# A nanobody against a tetratricopeptide repeat protein, edit by edit

The target is a tetratricopeptide repeat protein from Streptomyces, and the binder is a nanobody. Every structure and every change in binding described here was computed, not measured. Residues are numbered sequentially along each chain as shown.

Target sequence: MLSRHNLASALARQGEHAEAARLLQQALDDHARVLGVTHPHTLASRDSLGLALDAMGEHAEAVRLHRQTLDDRIRVLGSNHPATSTSRHILASALARMGEREEAVRLATTDPR

Starting nanobody: QVQLQESGGGLVQAGGSLRLSCAVSGSIVSSYQMDWYRQAPGKQRELVASLDTDGGTLYADSVKGRFTITRDNAKNTVYLQMNSLKPEDTAVYYCHAINLEAYGEYGPEHYWGQGTQVTVSS

Folding the sequences together gives this model.
Amino acid sequence: MLSRHNLASALARQGEHAEAARLLQQALDDHARVLGVTHPHTLASRDSLGLALDAMGEHAEAVRLHRQTLDDRIRVLGSNHPATSTSRHILASALARMGEREEAVRLATTDPR
Amino acid sequence: QVQLQESGGGLVQAGGSLRLSCAVSGSIVSSYQMDWYRQAPGKQRELVASLDTDGGTLYADSVKGRFTITRDNAKNTVYLQMNSLKPEDTAVYYCHAINLEAYGEYGPEHYWGQGTQVTVSS
């Protein structure tokens, strides 16, 4: 499961975001089926897919996935967990790239830690 | 291991200028979205400026036009140039780094510095 993430990371660093997104979509689907929809590896795959989509210019879909992951991490891990904080920063970055500057700043400002 | 070290804070008169530095060790600064946050006493930590890997910037409205975030890859360092400082800018300033292309078990890696105090007197 993590080997597809490592390959997708390498593809992303080479600028091959569409191939990275395809691998991450496969990993997400497999993790959700095998491990469950809120398993840490499933959530990491969803975040990673959103990052790859954002790099491809699919900003709205990236934001949607990152919101879902943030909501799930708040519910499962709590607002103060490091992974939840990471999700907030990722979502804020994606919103900024969409031109939603006010929401991006508000989201990042509400990080309690 | 990746570490962030802020410097350049201090006491300055209102209207003055400071430049904060964030030196990155253990990795290459250009691999990260680099952010500056600040936290005033009794307040939540808030985003001040962000610089993504492609050079895109984002600024809080309260600092727009006065603050500038930049990166020097040769020195592996990010800067925050703060001009026209106001007492309301008094806070501890934190450097933050996040790698949006390192997909790990818990999402992308990120790091915080220890902070540097900025105090603006009237």

## 1. L100I

The first edit to the starting design, L100I in CDR3, was predicted to bind worse, so the starting design remained the best so far. L100 had packed on the target's L51. For I100 the model gave no placement that could be trusted. Leucine and isoleucine are equally greasy and equal in size but branch differently, so side-chain shape may matter here.

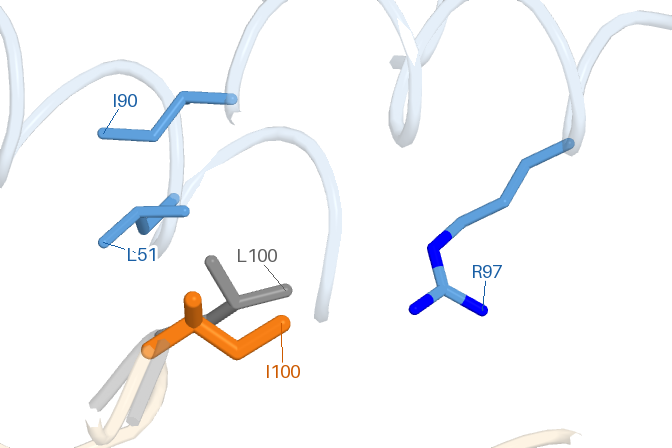
Close-up of L100I with the target's L51, I90 and R97; the old side chain is gray, the new one orange and the target's residues blue. Only one of the repeated predictions is pictured each time, with dashes for its possible hydrogen bonds; the text goes by what most predictions agree on, which may be fewer bonds.

## 2. H110S

H110S, near the end of CDR3, left predicted binding about the same, and the starting design was kept. H110 had hydrogen-bonded to the target's T86 and packed on it. The much smaller S110 held no lasting contact, and the binder's Y37 also lost its packing on the target's H89. That so little changed suggests the histidine's contacts contributed little.

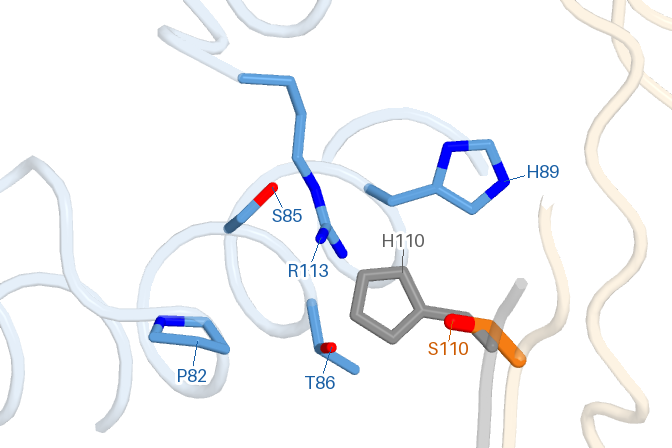
Close-up of H110S with the target's P82, S85, T86, H89 and R113.

## 3. Y103G

Y103G, in CDR3, made the modelled interaction much weaker, and the starting design stayed in place. Y103 had packed on the target's A8, S9, A12, L24, S48 and L51, while its backbone hydrogen-bonded to S9. No reliable pose came out for G103. Glycine has no side chain to fill that space, which probably accounts for much of the loss.

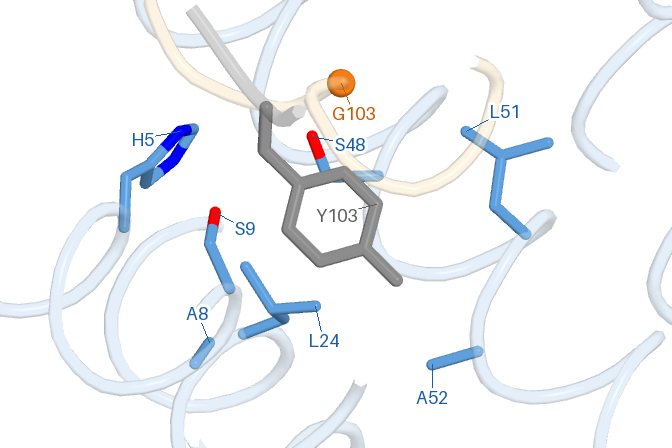
Close-up of Y103G, laid onto the earlier design's pose, with the target's H5, A8, S9, L24, S48, L51 and A52.

## 4. Y103W

At the same CDR3 position, Y103W had a negative predicted effect, and the starting design was still the best so far. The edit kept an aromatic side chain among the target's A8, S9, A12, L24, S48 and L51, but the model could not place W103 with confidence. Tryptophan is larger than tyrosine and lacks its hydroxyl; either difference could be the reason.

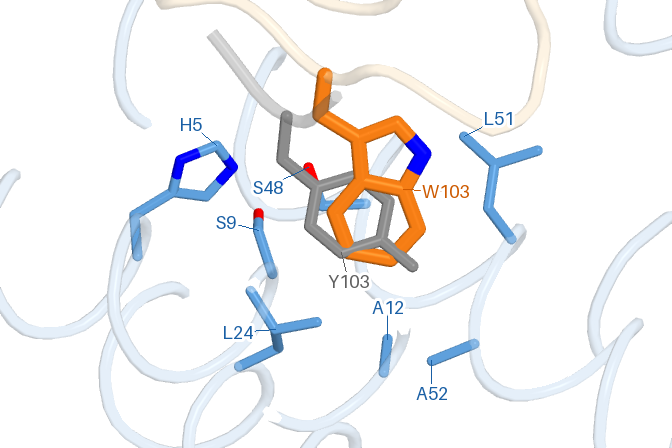
Close-up of Y103W with the target's H5, S9, A12, L24, S48, L51 and A52.

## 5. L58F

L58F, in CDR2, was predicted to weaken binding, so the starting design was carried forward again. L58 had packed on the target's R101 and V105. Where F58 would sit remained uncertain in the model. Phenylalanine is also hydrophobic, so its larger, flat ring is a more likely problem than its polarity.

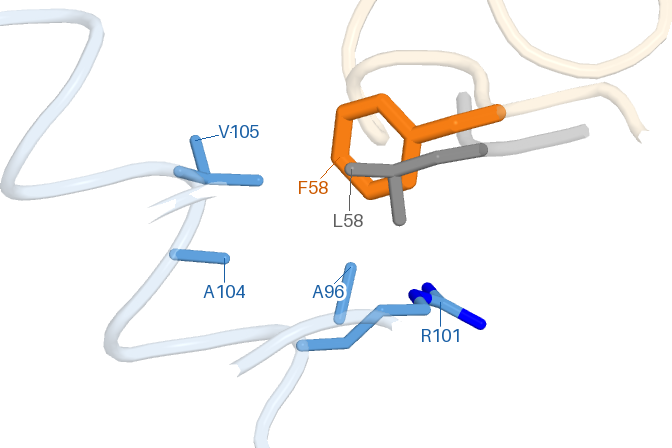
Close-up of L58F with the target's A96, R101, A104 and V105.

## 6. Y103I

With Y103I in CDR3, predicted binding was weaker, and the starting design held its place. Isoleucine offered the target's A8, S9, A12, L24, S48 and L51 a hydrophobic side chain without a ring or a hydroxyl. Its modelled position could not be relied on. Grease alone seems not to replace tyrosine here.

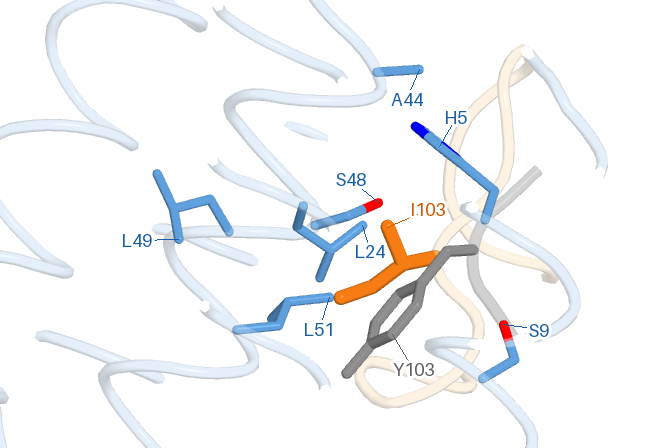
Close-up of Y103I, laid onto the earlier design's pose, with the target's H5, S9, L24, A44, S48, L49 and L51.

## 7. A102D, E109K and H110Q

This design combined three CDR3 edits, A102D, E109K and H110Q. The modelled interaction got stronger, and the triple edit became the best design so far. A102 had only grazed the target's S9, and D102 had no lasting contact. Position 109 touched nothing steadily before or after. H110 had bonded to and packed on T86, whereas Q110 hydrogen-bonded to S85, T86 and H89 and packed on S85 and H89. The binder's L47 also gained packing on V105. The contacts point towards Q110, but the edits came together, so none can be given the credit.

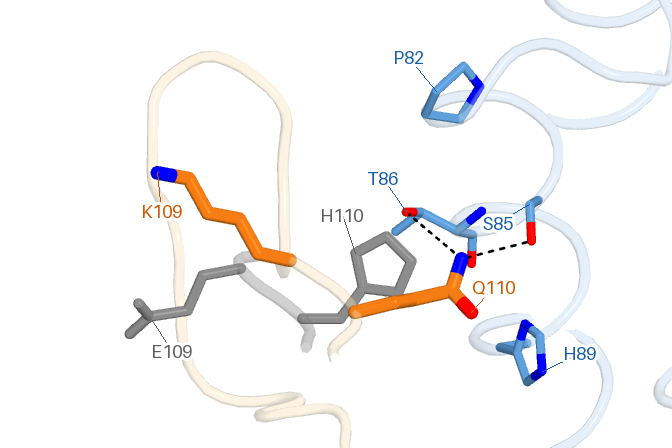
Close-up of H110Q and E109K with the target's P82, S85, T86 and H89.

## 8. L58F, in the new background

L58F was tried again, now on the triple edit, and was predicted to bind much worse. The triple edit stayed the best so far. In this background L58 packed on the target's A96, R101 and V105, and once more F58 had no dependable pose. The repeat supports the idea that the larger ring suits this patch poorly.

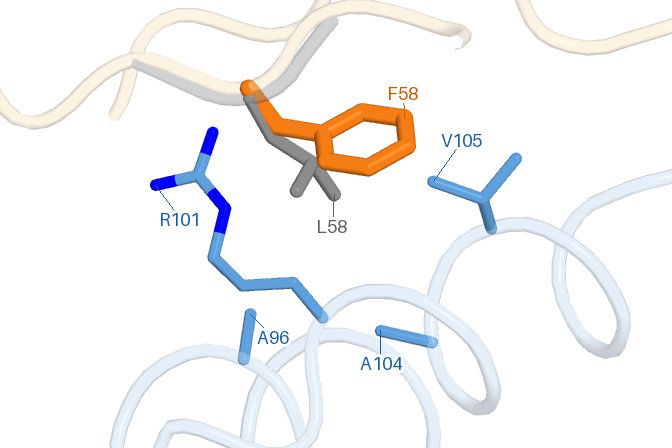
Close-up of L58F, laid onto the earlier design's pose, with the target's A96, R101, A104 and V105.

## 9. P108G

Removing the proline side chain in CDR3 with P108G made little difference to predicted binding, and the triple edit was retained. P108 had packed on the target's L51 and I90, with a backbone hydrogen bond to T86. G108 merely brushed T86, and the binder's E105 stopped packing on H41. The contacts alone would have suggested a loss, so they do not explain this result.

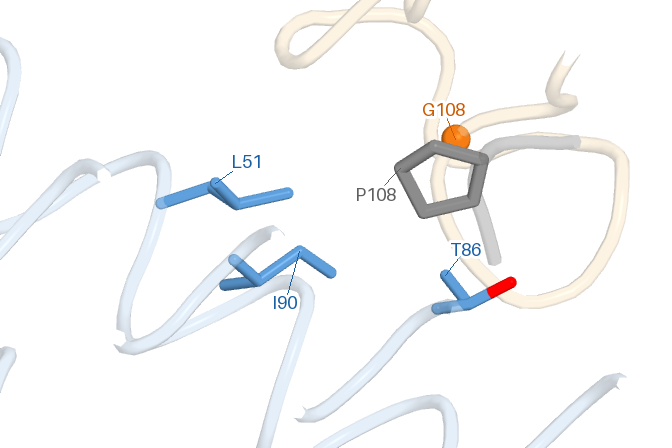
Close-up of P108G with the target's L51, T86 and I90.

## 10. L58R

L58R, in CDR2, had a strongly negative predicted effect, leaving the triple edit as the best design so far. L58 had packed on the target's A96, R101 and V105; R58 could not be placed confidently. Arginine is bulkier than leucine and brings a positive charge close to the target's own R101, so repulsion is a plausible cause.

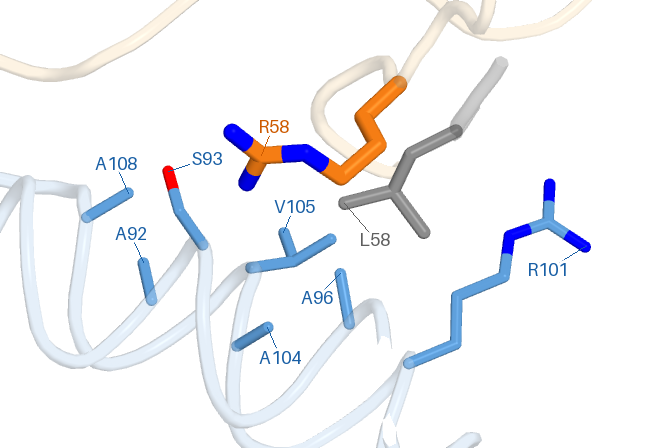
Close-up of L58R with the target's A92, S93, A96, R101, A104, V105 and A108.

## 11. Q33N

The edit Q33N, in CDR1, was predicted to improve binding, and it was added to the best design so far. Q33 had hydrogen-bonded to the target's S93, while N33, one carbon shorter, only touched that residue lightly. The contacts therefore do not account for the gain.

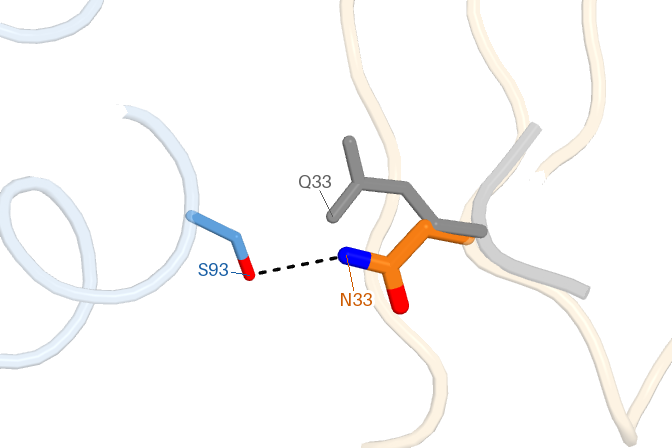
Close-up of Q33N with the target's S93.

## 12. I98L

I98L, in CDR3, was predicted to bind worse, so the design carrying Q33N was kept. I98 had made only slight contact with the target's T86 and H89, whereas L98 packed on H89 and I90. Elsewhere, the binder's L58 lost its packing on A104. The new side chain made more contact, not less, so the local picture offers no clear reason.

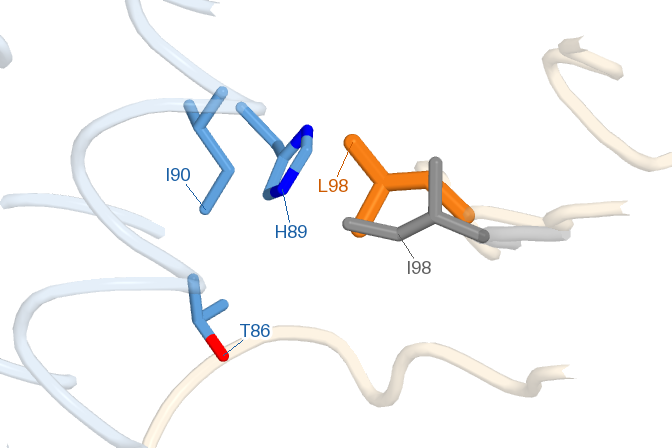
Close-up of I98L with the target's T86, H89 and I90.

## 13. Y106G

Replacing a CDR3 tyrosine with glycine, Y106G, strengthened the modelled interaction, and the edit was carried forward. Neither Y106 nor G106 had a steady contact with the target. Nearby, the side chain of the binder's Y103 gained a hydrogen bond to the backbone of A52. Perhaps losing a large side chain that did no work at the interface let the loop settle better.

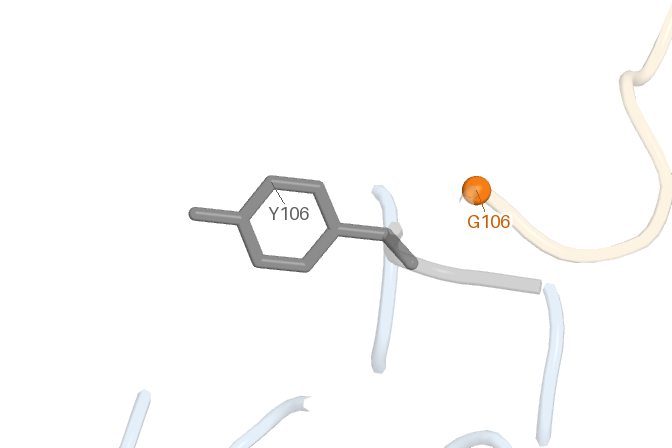
Close-up of Y106G, with the old binder laid onto the new pose; no target residue is close enough to be drawn.

## 14. G104P

G104P, in CDR3, had a positive predicted effect and joined the best design so far. The backbone of G104 had hydrogen-bonded to the target's S9; P104 only skimmed H5 and S48. Y103 lost its bond to the backbone of A52, and P108 lost its packing on L51, but D102 formed a salt bridge with R13. Proline is more rigid than glycine, so a steadier loop is one possible reason.

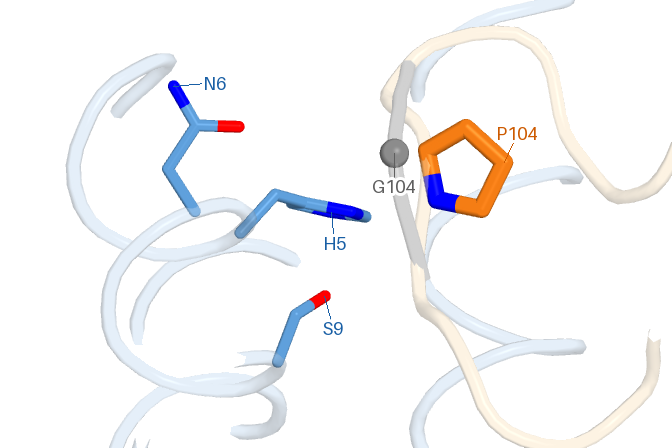
Close-up of G104P with the target's H5, N6 and S9.

## 15. D52N, I98F and E101W

This design made three edits at once: D52N in CDR2, and I98F and E101W in CDR3. Predicted binding was much weaker, and the design with G104P remained the best so far. D52 had formed a salt bridge with the target's R97, while N52, which is uncharged, only touched S93 and R97. F98 packed on H89 and I90, where I98 had barely met T86 and H89. W101 packed on S9, A12, S48 and L51, where E101 had just brushed A12. The lost charge pair may have mattered, but the three edits cannot be separated.

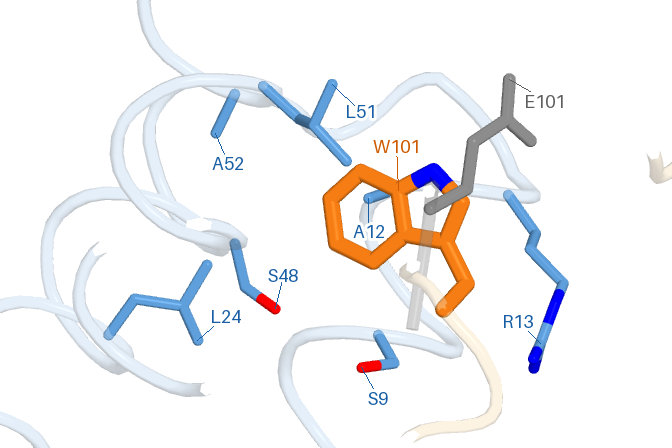
Close-up of E101W, with the old binder laid onto the new pose, and the target's S9, A12, R13, L24, S48, L51 and A52.

## 16. Q110Y

Q110Y, in CDR3, was predicted to bind far worse, so the design with G104P was kept. Q110 had hydrogen-bonded to the target's S85, T86 and H89; Y110 made only faint contact with P82 and T86. The binder also lost N33's hydrogen bond to S93, Y37's to the backbone of A108, and L47's packing on V105. Tyrosine's bulk is a likely culprit, since it can still form hydrogen bonds.

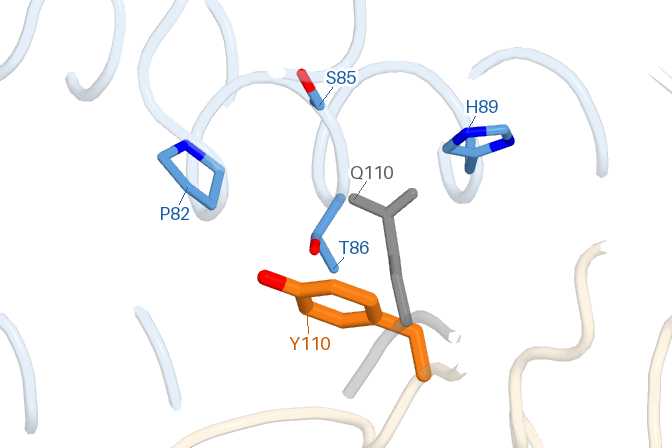
Close-up of Q110Y with the target's P82, S85, T86 and H89.

## 17. D52E

In CDR2, D52E made the modelled interaction much weaker, and the design with G104P still led. E52 kept the salt bridge with the target's R97 and added a hydrogen bond to S93. D35, I98 and L100 of the binder also gained contacts, with H89, H89 and I90 respectively. Against that, Y37 no longer packed on H89, and L47 lost both its packing on V105 and its backbone hydrogen bond to T109. Glutamate has the same charge but is longer, so its extra length may have disturbed the fit.

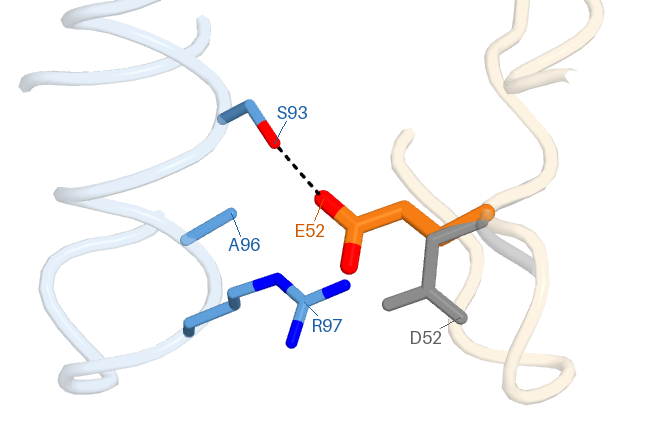
Close-up of D52E with the target's S93, A96 and R97.

## 18. D102A

Undoing the earlier change at this CDR3 position, D102A left predicted binding about the same, and the design with D102 was retained. D102 had a salt bridge with the target's R13, while A102 only grazed S9 and L51. The binder's Q44 gained a hydrogen bond to the backbone of T109. In this background, the salt bridge seems to add little.

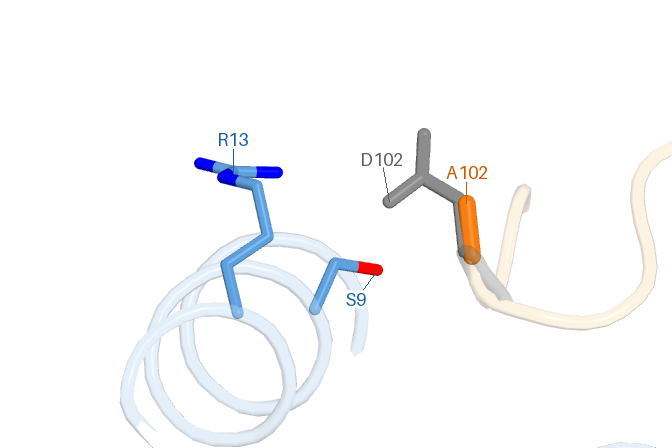
Close-up of D102A with the target's S9 and R13.

## The final design

The best design overall was the one reached with G104P. It carries Q33N, A102D, G104P, Y106G, E109K and H110Q, and is predicted to bind far better than the starting nanobody.

Final nanobody: QVQLQESGGGLVQAGGSLRLSCAVSGSIVSSYNMDWYRQAPGKQRELVASLDTDGGTLYADSVKGRFTITRDNAKNTVYLQMNSLKPEDTAVYYCHAINLEDYPEGGPKQYWGQGTQVTVSS

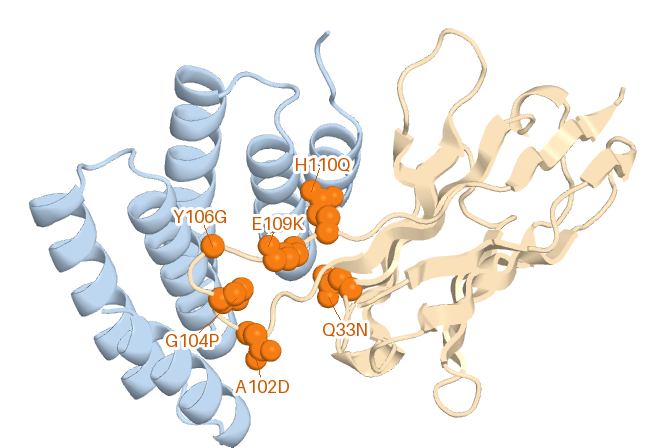
The whole final complex, with the target pale blue, the binder pale orange and the side chains that differ from the start as orange spheres.

## What this target wants from a binder

The predictions favor a tyrosine at the binder's position 103, set among the target's A8, S9, A12, L24, S48, L51 and A52. Glycine, isoleucine and tryptophan all did worse there, so neither an empty space, plain grease nor a larger ring is a good substitute. Leucine is favored at 58, beside R101, A104 and V105, where phenylalanine failed twice and arginine once. It is also favored at 100, against L51, though only isoleucine was tried in its place.

Near R97, the predictions favor aspartate at 52. Glutamate kept the charge and still did much worse, so charge alone is not enough; the evidence against asparagine is less clear, because it came with two other edits. At 110, a mid-sized polar side chain such as glutamine suits S85, T86 and H89, and tyrosine is best avoided. Glutamine's own share of the earlier gain remains unproven, since it arrived with two other edits.

Asparagine at 33, proline at 104 and glycine at 106 were each favored when tested alone, although their direct contacts explain little of the benefit. Positions 102 and 108 look more tolerant: losing a salt bridge at one, or packing at the other, changed little. Position 98 carries a warning, because leucine gained contacts there and was still predicted to bind worse. More contact is not, by itself, a reason to expect a better binder.